Q: How does this starting nanobody sit on its target, a Lactobacillaceae acyl carrier protein?

Target: MTNEEIFNKVQAILMDQFDLESNEVQLTTNFENDMEVDSLDLFEVLNKVEEEFDIELEVAEDIASVQDLVNKIQEQLSAK

Nanobody: EVKLVESGGGLVQPGGSLRLSCAASGRLSDFSRLGWYRQTPGKQRDLVAGIAGESFIAYGDSVKGRFTISRDNTKNTVYLQMNSLKPEDTAVYYCAARPSLDSGLEREWYWGQGTQVTVSS

A: Numbered sequentially along each chain, the binder's framework Leu47 and CDR2 Ala52, Phe56 and Ala58 cover a patch around target Leu40, Phe43 and Val59. Binder Arg33, Arg98 and Arg107 form salt bridges with nearby acidic residues. All structures and outcomes here are computed, with no experimental confirmation.

Q: Does Leu34Phe/Ala52Asn/Glu108Gly gain or lose affinity?

A: Neither; predicted affinity is about the same, so the parent sequence stays. In CDR2, Asn52 keeps alanine's contact with target Phe43 but loses Val59. Binder position 34 still only grazes the target, and 108 makes no lasting contact.

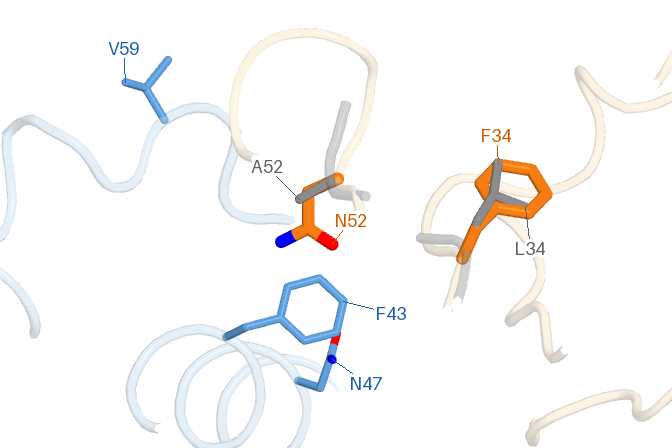
Ala52Asn and Leu34Phe, old side chains gray and new orange, with target Phe43, Asn47 and Val59 in blue. Throughout, dashed lines are the polar contacts of just the one model drawn; some don't hold up in repeat predictions, and the text doesn't count them.

Q: Can Leu34Phe/Ala52Leu/Glu54Ser out-bind the parent sequence?

A: Yes, it is predicted to, and it becomes the parent sequence. Leu52 rests on target Phe43 and Leu46, while binder Phe56 adds target Leu42 and Leu46. A larger hydrophobic side chain plausibly fits this helix face better, though no mutation is isolated.

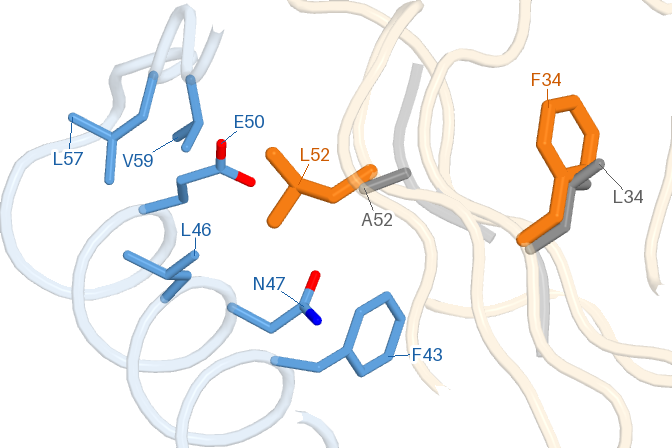
Ala52Leu and Leu34Phe with target Phe43, Leu46 and Val59.

Q: Is binding better after Ser55Tyr/Phe56Thr/Leu101Ile?

A: No, it is predicted to be worse. Thr56 trades phenylalanine's packing against target Leu42, Phe43 and Leu46 for a hydrogen bond to the Val59 backbone, probably a poor exchange. In CDR3, Ile101 loses leucine's backbone hydrogen bond to target Glu56.

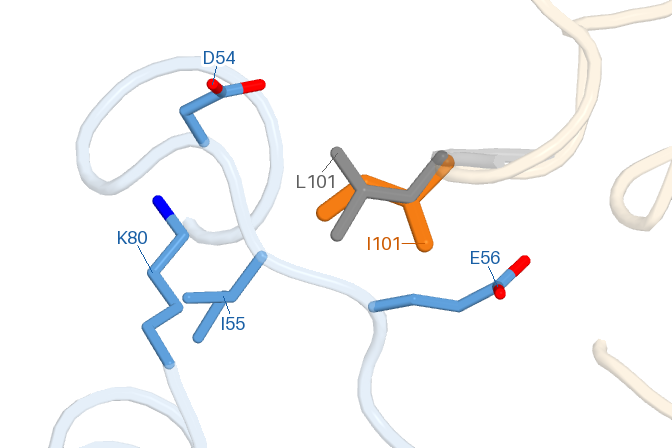
Leu101Ile with target Asp54, Ile55 and Glu56.

Q: Does Ser32Thr/Arg98Met/Ser100Asp gain or lose affinity?

A: It loses predicted affinity. Met98 cannot keep arginine's salt bridge to target Glu50 or hydrogen bonds to Asn47. Thr32 loses a hydrogen bond to target Glu56, and Asp100 brings a likely repulsive charge beside that same glutamate.

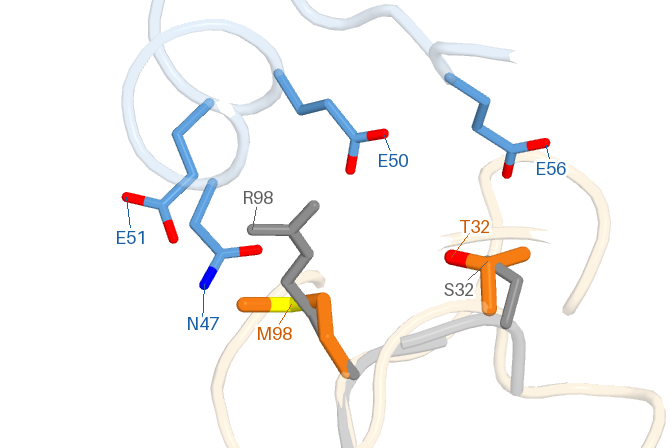
Arg98Met and Ser32Thr with target Asn47, Glu50 and Glu56.

Q: Can Gly50Ala/Leu101Val beat the parent sequence?

A: No, it falls short in the prediction. Ala50 in CDR2 gains packing against target Phe43, but the shorter Val101 no longer reaches target Asp54, which may outweigh that.

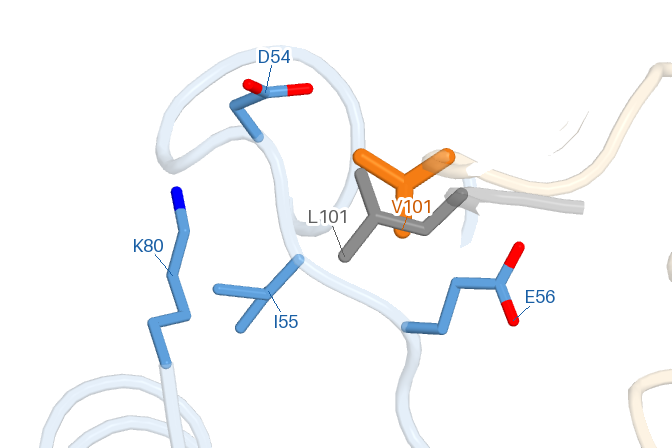
Leu101Val with target Asp54, Ile55 and Glu56.

Q: Does Leu52Gly/Leu101Arg/Leu105Ile improve binding, or not?

A: No, modelled binding is worse. Gly52 has no side chain to cover target Phe43 and Leu46, a likely cost. Arg101 leaves target Asp54 and lies against Lys80, while binder position 105 stays off the interface.

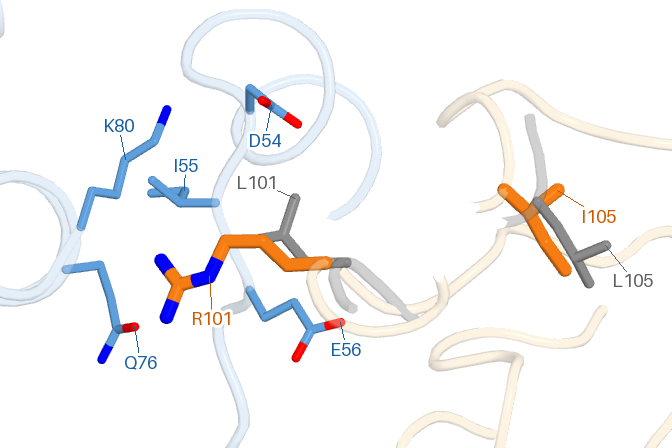
Leu101Arg and Leu105Ile with target Asp54, Glu56 and Lys80.

Q: Does affinity rise or fall with Arg107Gly/Trp109Phe?

A: It is predicted to fall. CDR3 gives up both Arg107's salt bridge to target Asp54 and Trp109's packing against target Asn47. Neither smaller replacement finds a stable contact.

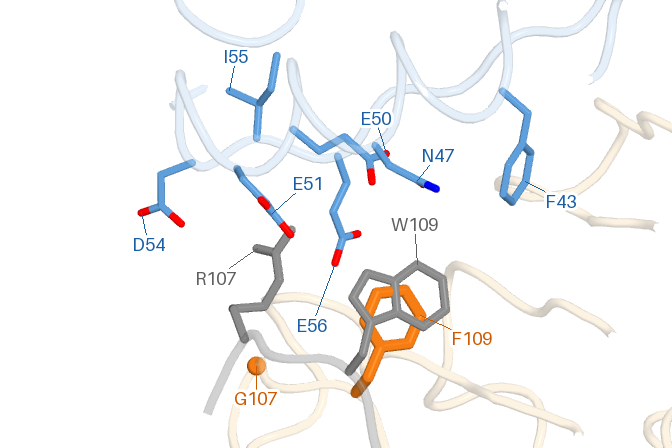
Trp109Phe and Arg107Gly with target Asn47 and Asp54.

Q: Can the Gly50Ile/Tyr59Asp/Leu101Tyr variant out-bind the parent sequence?

A: No, it is predicted to fall far short. The variant has no reliable placement on the target, so contacts cannot explain the loss. Isoleucine crowding target Phe43, or aspartate facing an acidic surface, are only possibilities.

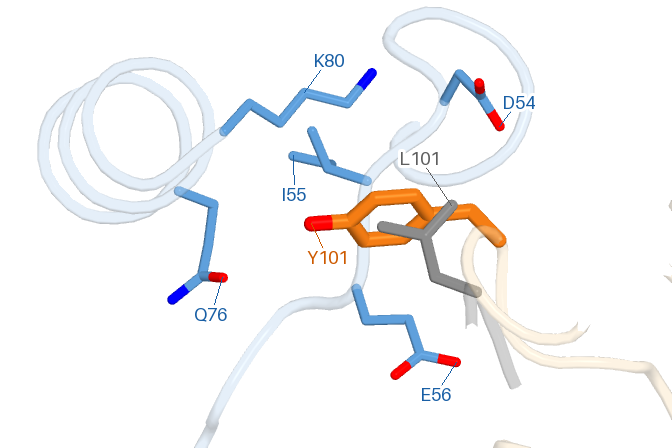
Leu101Tyr, laid onto the parent sequence's pose, with target Asp54, Glu56 and Lys80.

Q: Is binding better after Arg33Asn/Arg107Met?

A: Better, yes, by prediction, and both mutations carry forward. In CDR1, Asn33 replaces a salt bridge to target Glu50 with hydrogen bonds to Asn47 and Glu50. Met107 drops the bridge to target Asp54 and leans on Glu50, while binder Ser54 gains hydrogen bonds to target Glu58. Close fit may matter more here than opposite charge.

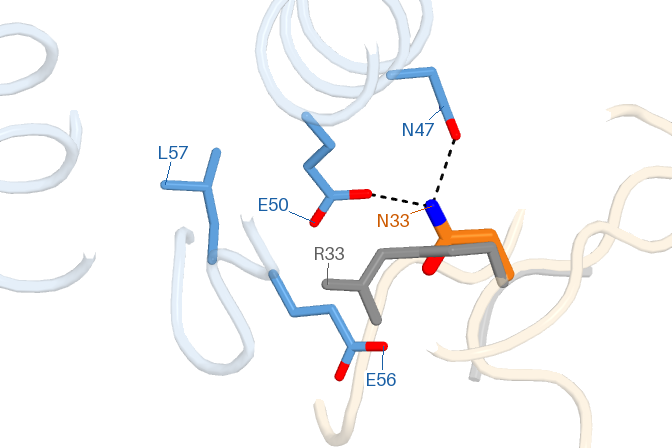
Arg33Asn with target Asn47, Glu50 and Leu57.

Q: Does Ser54Arg/Leu101Tyr gain or lose affinity?

A: Neither; computed affinity is roughly conserved, and the parent sequence stays. Arg54 loses the bonds to target Glu58, perhaps offset by binder Ser55 bonding to the target's Val59 backbone. Tyr101 keeps its backbone bond to target Glu56, exchanging Asp54 and Ile55 for Lys80.

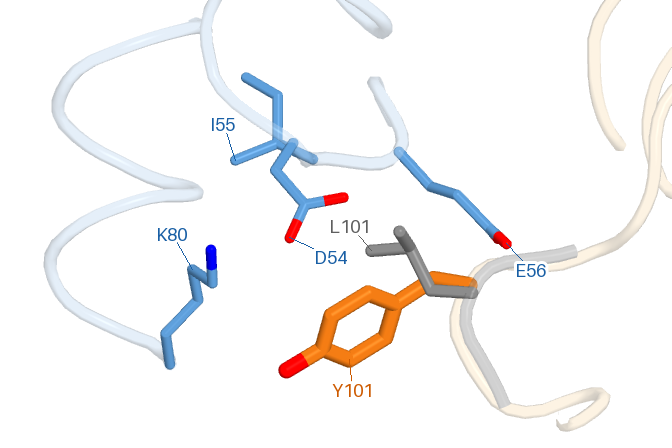
Leu101Tyr with target Asp54, Ile55, Glu56 and Lys80.

Q: Can Asn33Arg/Leu52Ala/Ser54Glu outdo the parent sequence?

A: No, these reversions are predicted to bind far worse. Arg33 regains its salt bridge to target Glu50, but Ala52 surrenders leucine's broad contact with the helix, and Glu54 lets go of target Glu58. Binder Phe56 also loses target Leu42 and Leu46, suggesting that the CDR2 contacts support one another.

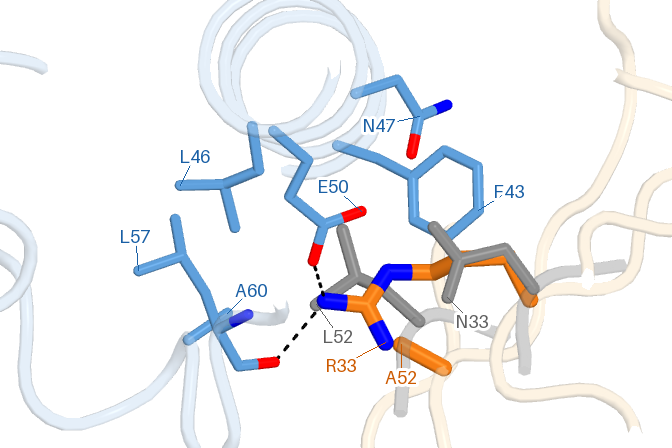
Leu52Ala and Asn33Arg with target Phe43, Leu46 and Glu50.

Q: Is binding better with Asp102Ala/Ser103Val, or not?

A: It is predicted to be better, and this becomes the parent sequence. Direct contacts explain little: Ala102 only brushes target Glu56, and Val103 stays clear. Removing a negative charge from CDR3 may ease repulsion, and binder Ser100 gains a hydrogen bond to target Glu56.

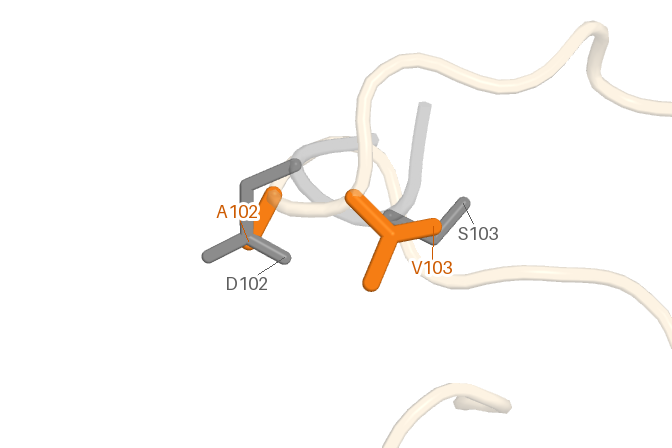
Asp102Ala and Ser103Val, with no target residue close enough to draw.

Q: Does Gly53Tyr/Phe56Leu gain or lose affinity?

A: It loses a great deal of predicted affinity. Tyr53 gains packing against target Glu58, but Leu56 holds only target Phe43, losing Leu42, Leu46 and Val59. Leucine seems unable to span the patch as the ring does.

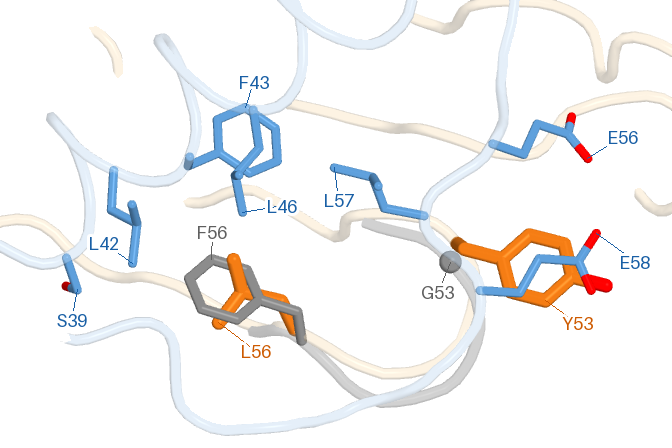
Phe56Leu and Gly53Tyr with target Leu42, Phe43, Leu46 and Glu58.

Q: Can Leu52Gly/Leu101Pro out-bind the parent sequence?

A: No, modelled binding is far weaker. Gly52 strips away packing along the target helix. Pro101 retains leucine's packing but has no backbone NH, and the hydrogen bond to target Glu56 disappears.

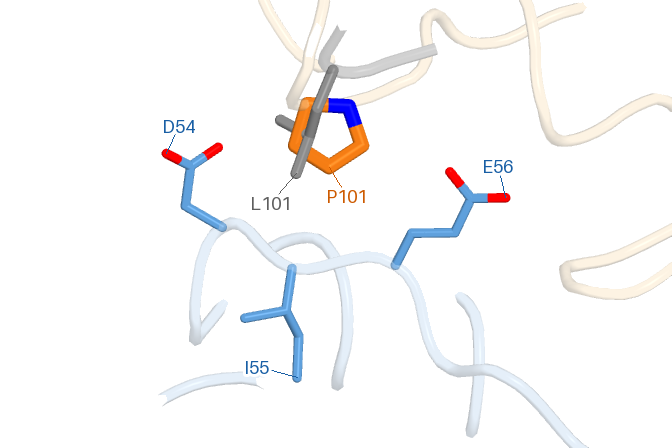
Leu101Pro with target Asp54, Ile55 and Glu56.

Q: Does binding improve after Ile51Arg/Leu101Gly?

A: No, it is expected to worsen. Gly101 keeps the backbone bond but loses packing against target Asp54, Ile55 and Glu56, suggesting that the side chain matters too. Arg51, like isoleucine, merely skims target Phe43.

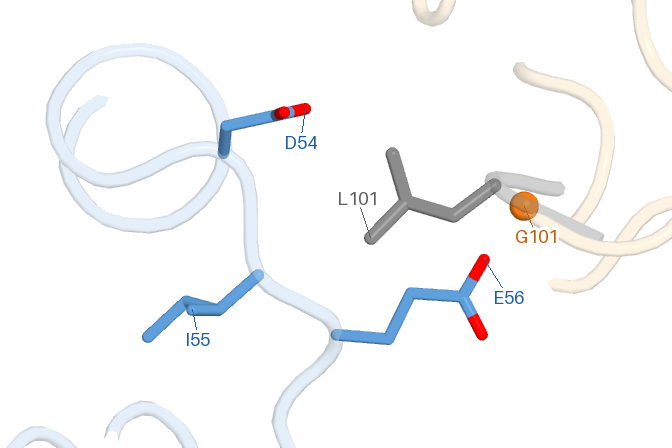
Leu101Gly with target Asp54, Ile55 and Glu56.

Q: Does Ser32Lys/Ala58Met raise or lower affinity?

A: It lowers predicted affinity sharply, although Lys32 gains a salt bridge to target Glu50. Met58 meets target Phe43 instead of Leu40, and binder Leu52 loses target Asn47 and Glu50. The longer side chains may unsettle the existing fit.

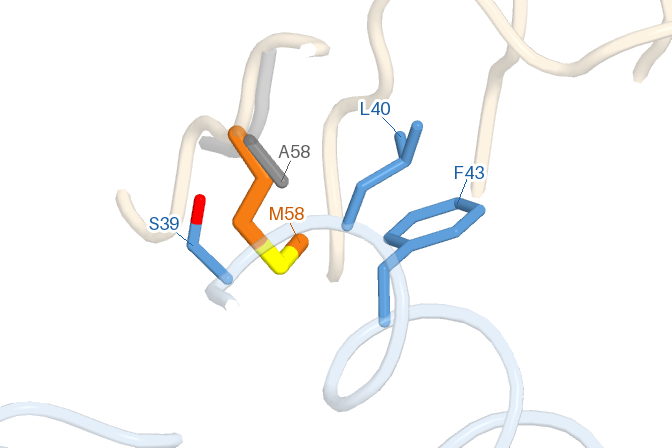
Ala58Met with target Ser39, Leu40 and Phe43.

Q: Can Phe56Tyr/Arg98Gly beat the parent sequence?

A: No, it falls far short in the prediction. Tyr56 preserves most of the ring's packing, losing target Val59. Gly98 abandons the salt bridges to target Glu50 and Glu51 and the hydrogen bonds to Asn47, making it the likelier cause.

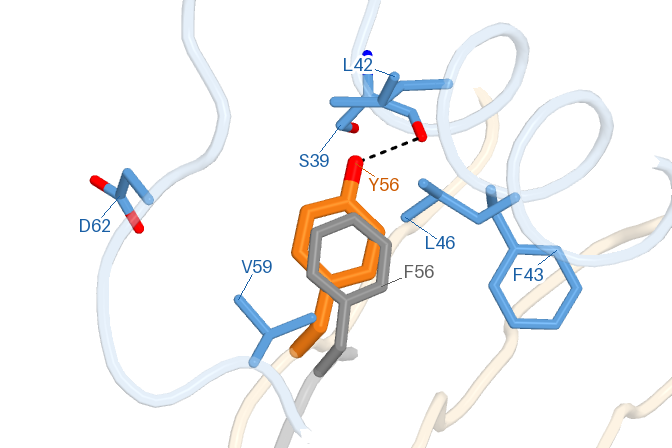
Phe56Tyr with target Leu42, Phe43, Leu46 and Val59.

Q: Is binding better after Phe56Leu/Leu101Arg/Met107Phe?

A: No, predicted binding is worse. Leu56 again reaches only target Phe43, while Phe107 keeps methionine's contacts. Arg101 gains a salt bridge to target Asp54 but sits near positive Lys80, and apparently cannot compensate.

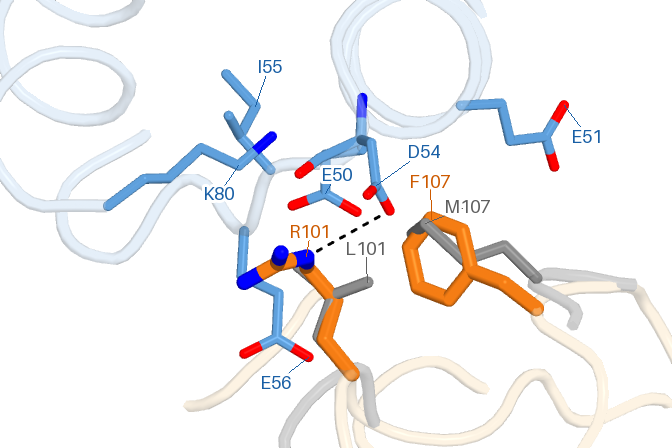
Leu101Arg and Met107Phe with target Glu50, Glu51, Asp54 and Lys80.

Q: Which design comes out best?

A: The one carrying Arg33Asn/Leu34Phe/Ala52Leu/Glu54Ser/Asp102Ala/Ser103Val/Arg107Met. It is predicted to bind far better than the start, with a confidently modelled interface.

Its sequence: EVKLVESGGGLVQPGGSLRLSCAASGRLSDFSNFGWYRQTPGKQRDLVAGILGSSFIAYGDSVKGRFTISRDNTKNTVYLQMNSLKPEDTAVYYCAARPSLAVGLEMEWYWGQGTQVTVSS

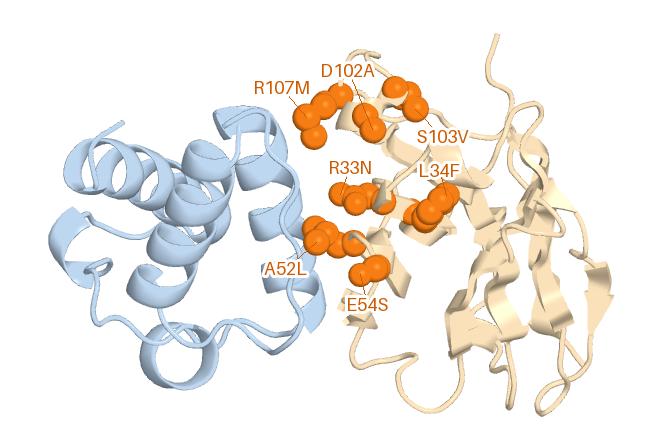
The final complex, target pale blue and binder pale orange, with side chains that differ from the start as orange spheres.

Q: What does this target want from a binder?

A: The predictions favor hydrophobic cover around target Phe43 and Leu46, supplied by binder Leu52 and an aromatic Phe56. Beside that patch, target Asn47, Glu50 and Glu51 suit the binder's charged Arg98, hydrogen-bonding Asn33, and packing from Met107 and Trp109. The target loop around Glu56 favors both a backbone bond and side-chain packing from binder position 101, as leucine provides.

Because mutations come in groups, these preferences are inferences. They argue against shrinking binder positions 52, 56 or 98, placing acidic residues near target Glu56, and gaining salt bridges at the expense of packing.